The target is a globin from Sphingomonadales, with the sequence: MKTTENALAAILEESLYAVSANDEDITPRFFERFFALHPGQRANFFHPNITCGAMVNEILQSLLGLATQESWVPTSIQSLVIAHRSYGDIPLALYDEALDLLVETLALAAGERWTTQYDAAWRTQCAELKIMIARAH

The starting antibody Fv, numbered sequentially along each chain, is: VH: EVQLVESGGGLVQPGGSLRLSCAASGFNLSIKELHWVRQAPGKGLEWVASIFPVLLKTSYADSVKGRFTISADTSKNTAYLQMNSLRAEDTAVYYCARPRKKSLDYWGQGTLVTVSS VL: DIQMTQSPSSLSASVGDRVTITCRASQSISDDLAWYQQKPGKAPKLLIYSADSLESGVPSRFSGSRSGTDFTLTISSLQPEDFATYYCQQFYNMTATFGQGTKVEIK

Computed backbone of the complex, before any changes:
Amino acid sequence: MKTTENALAAILEESLYAVSANDEDITPRFFERFFALHPGQRANFFHPNITCGAMVNEILQSLLGLATQESWVPTSIQSLVIAHRSYGDIPLALYDEALDLLVETLALAAGERWTTQYDAAWRTQCAELKIMIARAH
Amino acid sequence: EVQLVESGGGLVQPGGSLRLSCAASGFNLSIKELHWVRQAPGKGLEWVASIFPVLLKTSYADSVKGRFTISADTSKNTAYLQMNSLRAEDTAVYYCARPRKKSLDYWGQGTLVTVSS
Amino acid sequence: DIQMTQSPSSLSASVGDRVTITCRASQSISDDLAWYQQKPGKAPKLLIYSADSLESGVPSRFSGSRSGTDFTLTISSLQPEDFATYYCQQFYNMTATFGQGTKVEIK
């Protein structure tokens, strides 16, 4: 019998198919919303078209990896936090806000296809990732 | 503007190999399915393979399973079709296409693969 | 795999005629069916998605309908630019299976 982790991973995957079905590109939508809230952060993104797409994909794969308990995720998050210290002291609240904004962006991109089950699954994984970031901060 | 540009087609011997590329622009490939569809000269459309890059999920038509491999490099926003053990019946124009609303709404120009002695 | 049976394989019609092309799915596919037009040397062009929804920029003489597993593309008044090959395509199970195609020729 599959464990709770496999059921959660399946829900996350299904939700990404729902996002993919629409014409929305989540990467520019996420960063438009992020920079509207935090205009000073633009200076930290020198090549936004390529770098932003890779960052969104890396964060999504980290959240998926947490659902399947992949061993590389904690080390990857530590490296992320250390690398971002080079942009100055980034407050912990900014990481939390970015993750919440990412989930909101997925929901908006999926539109009517987004369910309360999808929302709960992503919020669960984001809560786990926020704890990891806090410990590495 | 969404664009898909195929490259890598050409003439190859039976049993040979070829790699096709599909360069995407105007959207992030990682959270979109990318499909390969082929059309032999004078014949209909045949779906070949698909990938969902962020999930690393792939699917293949029975006619190409075990011989073709679809992959993506999200850092280059490019998908690939590695074609091995090529046969004369693989001769076709190969298109890459992106779905929207469960239909293939963006197509590349196609690249010709000819498998001939 | 889901099989899509398209008919007829070809037809001849005059400008102004009503043209009907059908596709039958081997199982239920909900409304997950698209219709494409292809002219020689060109990539296919989407006409209809979700069985009956007209793609932006496609003339209103094109329409789609569904009855169970039977799907129909209708051209209400055939124009000279409409002779082409038409394909149905299912997208229900993450594989994209095409019908065999219907070549529409002008008499």
């Amino acid at each position: 019998m599959k464990t709770t982790e496999n059921a959660l991973a399946a829900i996350l995957e299904e939700s990404l198919y729902a996002v993919s079905a629409n014409d929305e590109d989540i990467t520019p939508r996420f960063f438009e919303r992020f920079f509207a809230l935090h205009p000073g952060q633009r200076a930290n993104f020198f090549h936004p078209n390529i770098t932003c797409g890779a960052m969104v994909n890396e964060i999504l794969q980290s959240l998926l990896g947490l659902a399947t308990q992949e061993s590389w995720v904690p080390t990857s998050i530590q490296s992320l936090v250390i690398a971002h210290r080079s942009y100055g002291d980034i407050p912990l609240a900014l990481y939390d806000e970015a993750l919440d904004l990412l989930v909101e962006t997925l929901a908006l991109a999926a539109g009517e296809r987004w369910t309360t089950q999808y929302d709960a699954a992503w919020r669960t994984q984001c809560a786990e990732l926020k704890i990891m970031i806090a410990r590495a901060h | 503007e969404v664009q898909l540009v195929e490259s890598g087609g050409g003439l190859v011997q039976p049993g040979g190999s070829l790699r096709l590329s599909c360069a995407a622009s105007g959207f992030n490939l990682s959270i979109k399915e990318l499909h390969w569809v082929r059309q032999a000269p004078g014949k209909g459309l045949e779906w070949v393979a698909s990938i969902f890059p962020v999930l690393l999920k792939t699917s293949y038509a029975d006619s190409v399973k075990g011989r073709f491999t679809i992959s993506a490099d999200t850092s280059k926003n490019t998908a690939y079709l590695q074609m091995n053990s090529l046969r004369a019946e693989d001769t076709a124009v190969y298109y890459c296409a992106r779905p929207r609303k469960k239909s293939l709404d963006y197509w590349g120009q196609g690249t010709l693969v000819t498998v001939s002695s | 795999d889901i099989q899509m049976t398209q008919s007829p394989s070809s037809l001849s019609a005059s400008v102004g005629d009503r043209v009907t092309i059908t596709c039958r799915a081997s199982q239920s596919i909900s409304d997950d069916l698209a219709w494409y037009q292809q002219k020689p040397g060109k990539a296919p062009k989407l006409l209809i998605y979700s069985a009956d929804s007209l793609e932006s920029g496609v003339p209103s003489r094109f329409s789609g309908s569904r009855s169970g597993t039977d799907f129909t593309l209708t051209i209400s008044s055939l124009q000279p630019e409409d002779f082409a090959t038409y394909y149905c395509q299912q997208f229900y199970n993450m594989t994209a299976t095409f019908g065999q195609g219907t070549k529409v020729e002008i008499k």

Every structure and binding outcome described here is a computational prediction rather than a measurement.

The first variant carries VH K57F and is predicted to bind far worse than the starting design. VH Lys57, in CDR-H2, forms a salt bridge with target Glu13, which a neutral ring cannot preserve. The variant has no reliable binding pose, so the lost charge pair is only a plausible cause.

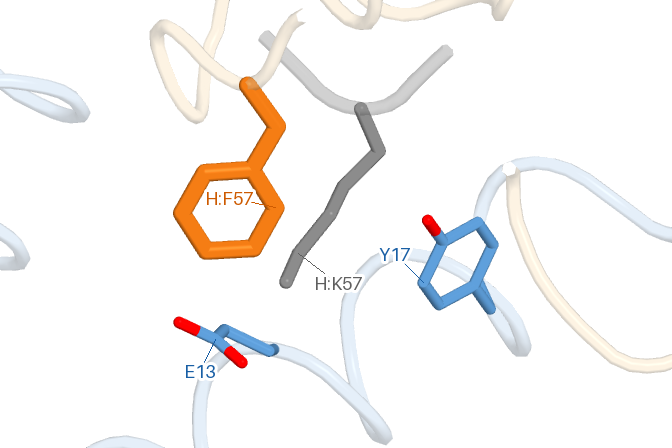
VH K57F beside target Glu13 and Tyr17, with the old side chain in gray, the new one in orange and target residues in blue. Only one of the repeated predictions is pictured each time, with dashes for its possible hydrogen bonds; a bond that most other predictions lack is treated as absent in the text.

VH F27T with F52Y is strongly disfavored by the calculation. In CDR-H1, VH Phe27 only grazes target Asp25, whereas VH Phe52 in CDR-H2 lies against Leu16, Tyr17 and Ser20 of a target helix. The variant cannot be placed with confidence; either an altered loop or the added hydroxyl at the helix could be responsible.

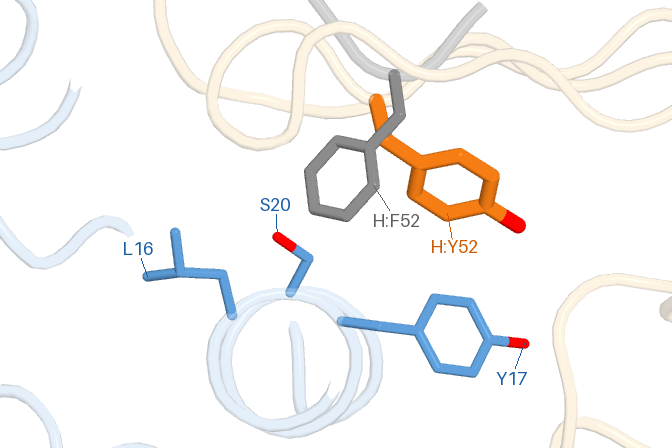
VH F52Y with target Leu16, Tyr17 and Ser20.

Combining VH N28S and K32Q in CDR-H1 leaves predicted affinity about the same. VH Ser28 keeps the backbone hydrogen bond to target Asp25 but loses the bond to Thr27, and VH Gln32 gives up the lysine's bonds to the target backbone at Ser20 and Asn22. New packing by VH Ile31 and Val54 may compensate. The starting sequence remains the working design.

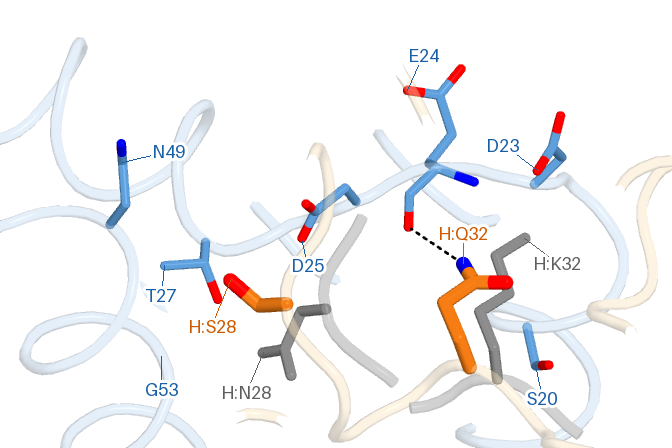
VH N28S and K32Q among target Ser20, Asp23, Glu24, Asp25 and Thr27.

With VH P53R and L55F, the predicted effect is strongly negative. VH Pro53 lightly contacts target Gln61, while VH Leu55 rests on target Glu13, Tyr17 and Leu64. Larger side chains may crowd this surface, or removing proline may loosen CDR-H2, but no dependable pose emerges to distinguish these explanations.

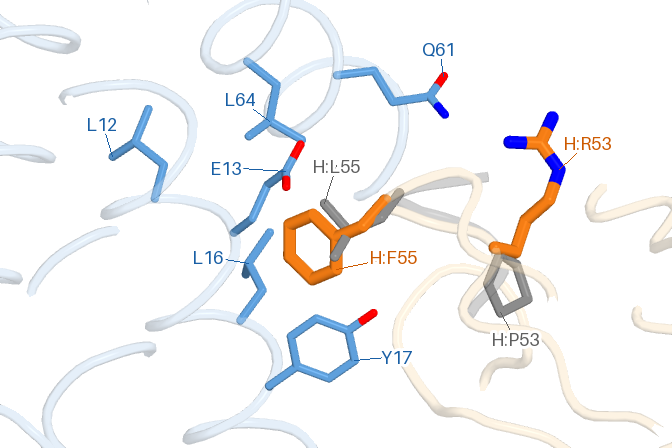
VH P53R and L55F laid onto the earlier design's pose, near target Glu13, Tyr17, Gln61 and Leu64.

The pair VH S30D and F52L underperforms by a wide margin in silico. Originally, VH Ser30 hydrogen-bonds to target Asn57, and VH Phe52 offers a broad ring to the helix around target Tyr17. The new contacts are uncertain, and the cost of adding a charge cannot be separated from that of removing the ring.

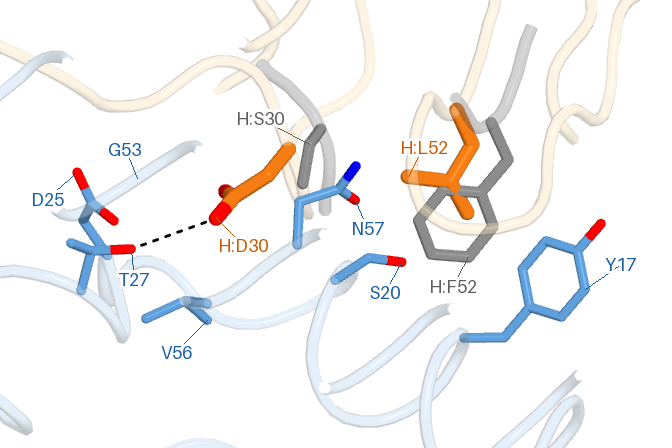
VH S30D and F52L with target Tyr17, Ser20 and Asn57.

A variant with VH F52Y and P53S is predicted to bind worse. VH Tyr52 retains the ring's packing and adds a hydrogen bond to the backbone of target Leu16, while the backbone of VH Ser53 bonds to target Gln61. Despite these and other gains, the bonds from VH Asn28 to target Thr27 and from VH Ile31 to target Ser20 disappear, suggesting that CDR-H1 sits less well.

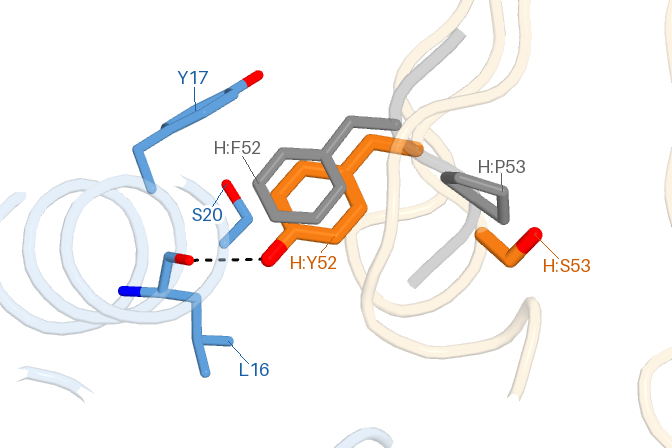
VH F52Y and P53S with target Leu16, Tyr17 and Ser20.

For VH N28R with K57W, predicted affinity is much lower. The substitutions replace the asparagine that bonds to target Asp25 and Thr27 and the lysine that pairs with target Glu13. Added bulk and lost polar contacts are both possible causes, as the calculation settles on no clear arrangement.

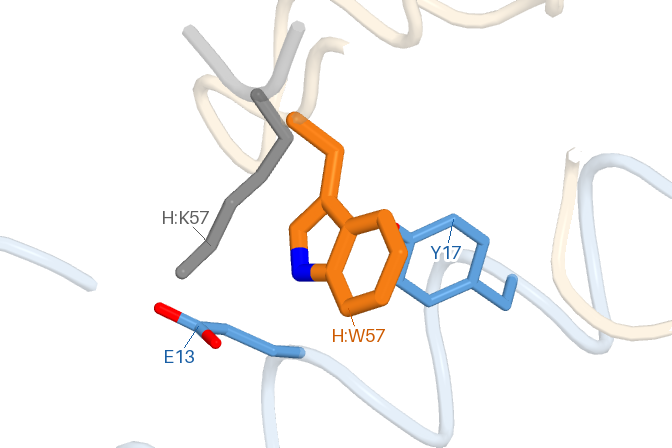
VH K57W laid onto the earlier design's pose, beside target Glu13 and Tyr17.

VH F27N together with F52G is heavily disfavored by the calculation. Glycine leaves no side chain to cover target Leu16, Tyr17 and Ser20, and the complex is no longer modelled convincingly. Lost packing is a reasonable inference, although VH Phe27, despite its marginal contact with target Asp25, may also matter by supporting its loop.

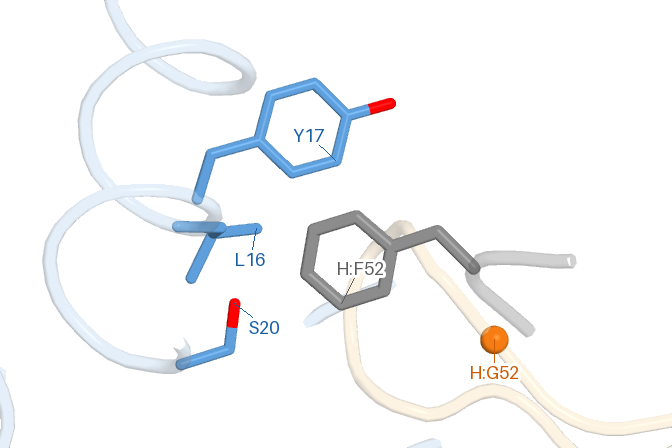
VH F52G with target Leu16, Tyr17 and Ser20.

The single substitution VH V54D has a large negative predicted effect. VH Val54 in CDR-H2 makes a hydrophobic contact with target Leu60. The variant yields no trustworthy pose, but a carboxylate here would probably have to shed water without finding a compensating charge.

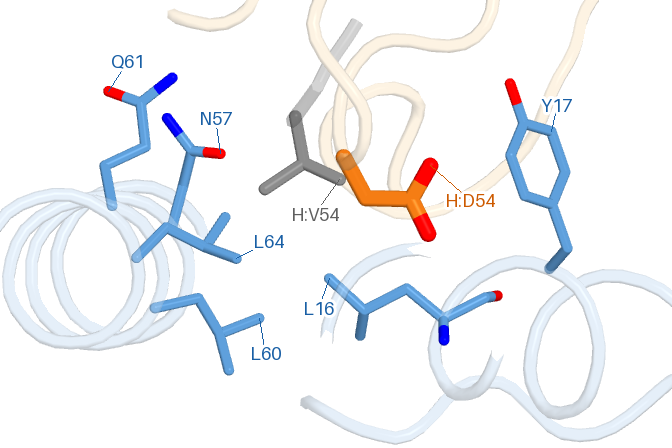
VH V54D laid onto the earlier design's pose, among target Leu16, Leu60, Gln61 and Leu64.

VH S30F is predicted to bind better. The serine's hydrogen bond to target Asn57 gives way to a ring spread across Asn57, Leu60 and Gln61 of that helix. VH Asn28 now bonds to target Asn57, and VH Val54 gains contact with target Leu16. Covering more surface while still satisfying the target's amide may explain the gain, and this variant becomes the working design.

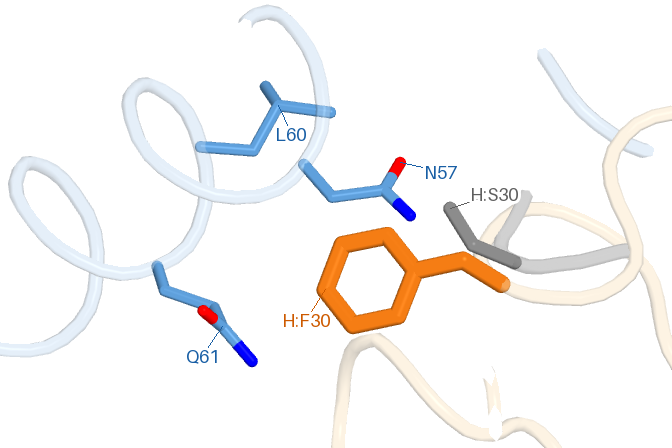
VH S30F with target Asn57, Leu60 and Gln61.

On this background, VH I31H underperforms in silico. Both side chains lie against target Ile26, and VH Glu33 even gains contact with target Tyr17, so the contacts alone do not explain the result. A polar imidazole may suit this hydrophobic spot less well.

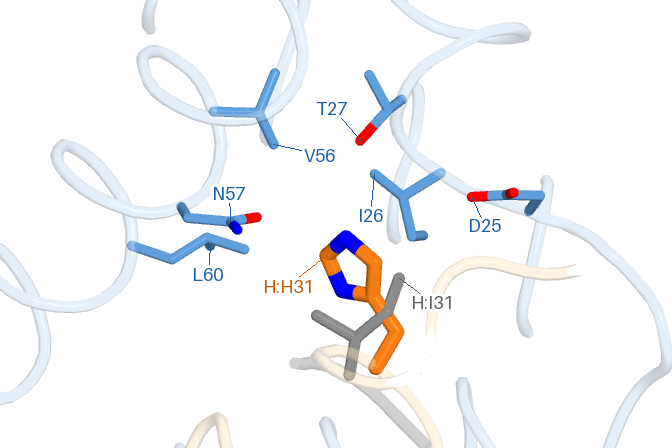
VH I31H near target Ile26, Val56 and Leu60.

Introducing VH F52D and K57N gives a much lower predicted affinity. In the working design, VH Lys57 only brushes target Glu13 and Tyr17, while VH Phe52 still covers target Leu16, Tyr17 and Ser20. Exchanging that ring for a charge seems the likelier cause, but the substitutions come together and the resulting pose is unresolved.

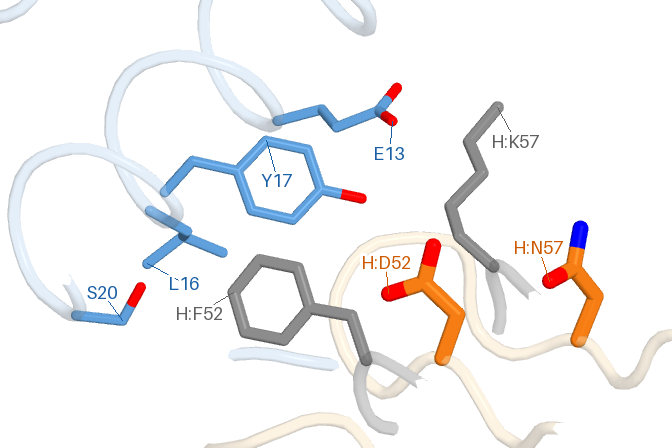
VH F52D and K57N with target Glu13, Leu16, Tyr17 and Ser20.

VH N28A with F52Y is predicted to bind far worse. Alanine loses the asparagine's hydrogen bonds to target Thr27 and Asn57. VH Tyr52 again keeps its packing and bonds to the backbone of target Leu16, but VH Lys32 loses its bond to target Ser20 and VH Arg98 its salt bridge with target Asp23. The hydroxyl's bond apparently cannot offset these polar losses.

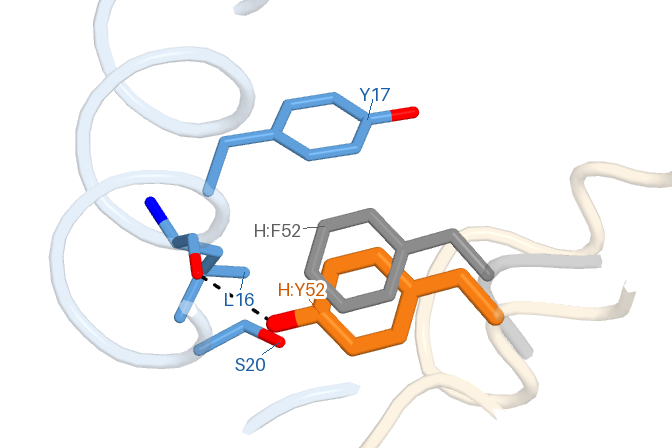
VH F52Y beside target Leu16, Tyr17 and Ser20.

The combination of VH N28E and I31F is favored by the calculation. VH Glu28 gives up the bond to target Asn57, which VH framework residue Thr74 now engages, but retains a bond to target Thr27 and adds bonds to the backbone of Ile26 and Thr27. Backbone amides are good partners for a carboxylate and may outweigh repulsion from nearby target Asp25. VH Phe31 extends the hydrophobic contact from target Ile26 to Val56 and Leu60. Neither substitution can be credited alone, and both enter the working design.

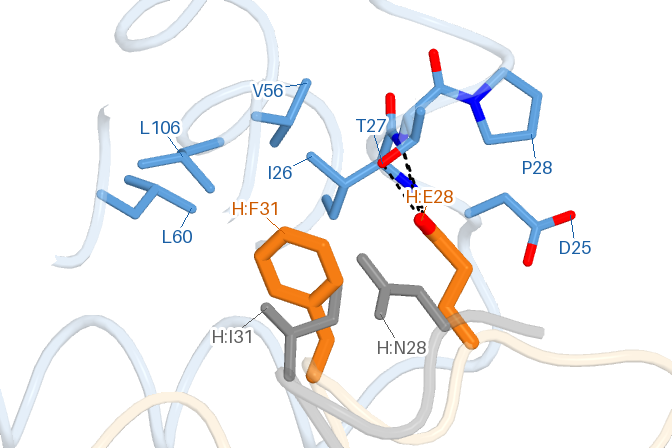
VH N28E and I31F with target Asp25, Ile26, Thr27, Val56 and Leu60.

With VH F27Y and F30S, the predicted effect is roughly neutral. VH Tyr27, like the phenylalanine, scarcely reaches target Asp25. VH Ser30 trades the ring's packing for a hydrogen bond to target Asn57, while VH Pro53 and Val54 pick up target Gln61 and Leu60, respectively, and VH Lys32 pairs with target Asp23. These gains may replace what the ring supplied. The working design keeps both phenylalanines.

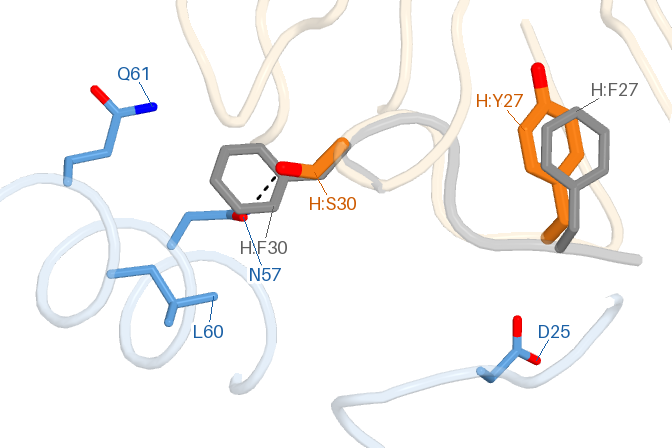
VH F27Y and F30S with target Asp25, Asn57, Leu60 and Gln61.

In CDR-H3, VH R100K with K101L outperforms the working design in silico. VH Lys101 sits near the similarly charged target Arg113, whereas the neutral leucine only skims target Ala21 and Arg113. VH Lys100 loses the arginine's salt bridge with target Asp23, but VH Lys32 forms one instead. Relief of repulsion is a plausible explanation, and both substitutions are carried forward.

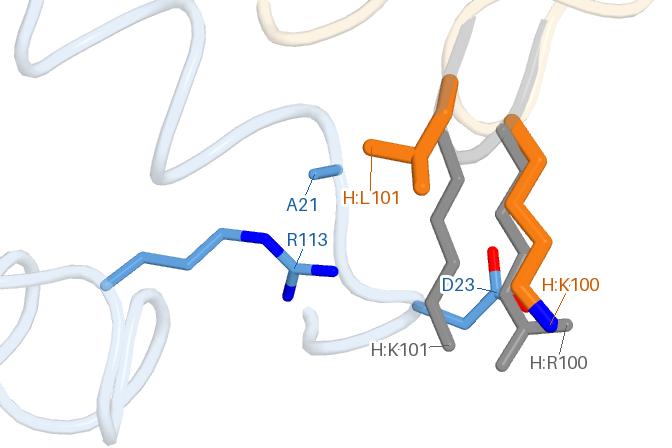
VH R100K and K101L with target Ala21, Asp23 and Arg113.

VH K100R with VL N93T is predicted to bind about equally well. VH Arg100 regains the salt bridge with target Asp23 as VH Lys32 loses it, and neither residue at VL position 93, in CDR-L3, makes a lasting target contact. The basic residues appear to stand in for each other, pointing to VH K101L as the likely source of the preceding gain. Neither new substitution is retained.

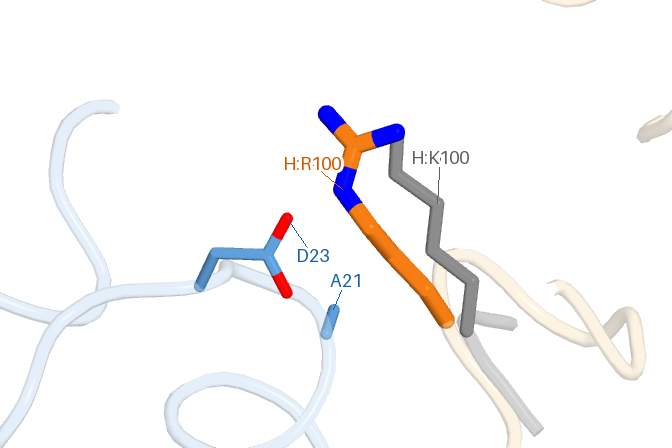
VH K100R with target Ala21 and Asp23.

The best design overall carries VH N28E, S30F, I31F, R100K and K101L. It is predicted to bind far better than the start, through a confidently modelled interface, and its sequence is: VH: EVQLVESGGGLVQPGGSLRLSCAASGFELFFKELHWVRQAPGKGLEWVASIFPVLLKTSYADSVKGRFTISADTSKNTAYLQMNSLRAEDTAVYYCARPKLKSLDYWGQGTLVTVSS VL: DIQMTQSPSSLSASVGDRVTITCRASQSISDDLAWYQQKPGKAPKLLIYSADSLESGVPSRFSGSRSGTDFTLTISSLQPEDFATYYCQQFYNMTATFGQGTKVEIK

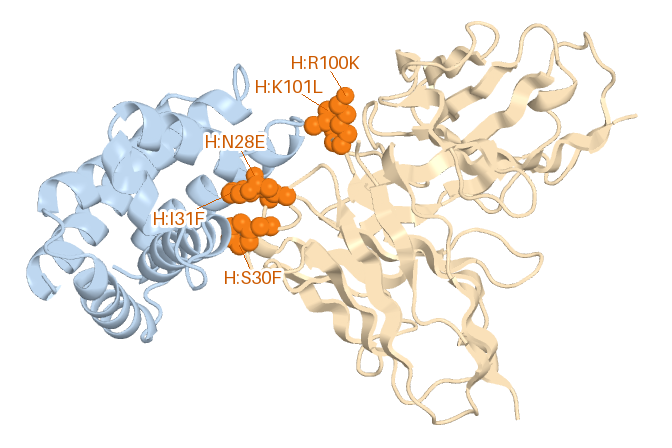
The whole final complex, with the target in pale blue, the binder in pale orange and side chains that differ from the start as orange spheres.

The predictions favor a binder that covers this globin's helices with hydrophobic side chains from CDR-H1 and CDR-H2. VH Phe52 lies on target Leu16, Tyr17 and Ser20, with VH Val54 against target Leu16 and VH Leu55 against target Glu13, Tyr17 and Leu64. VH Phe31 covers target Ile26 and Leu60 and is favored together with VH Glu28, which bonds to the target backbone at Ile26 and Thr27. At VH position 30, phenylalanine helps on its own, although serine does about as well in a later background alongside VH Tyr27.

Around this core, the predictions favor complementary charge: VH Lys57 facing target Glu13, VH Arg98 and either Lys32 or Arg100 facing target Asp23, and a neutral residue at VH position 101 near target Arg113. They argue against aspartate at VH position 54, histidine at 31 and an aromatic ring at 57. Every variant that replaces VH Phe52 is also disfavored, even with tyrosine; each carries a second substitution, but retaining this phenylalanine is the choice the calculations best support.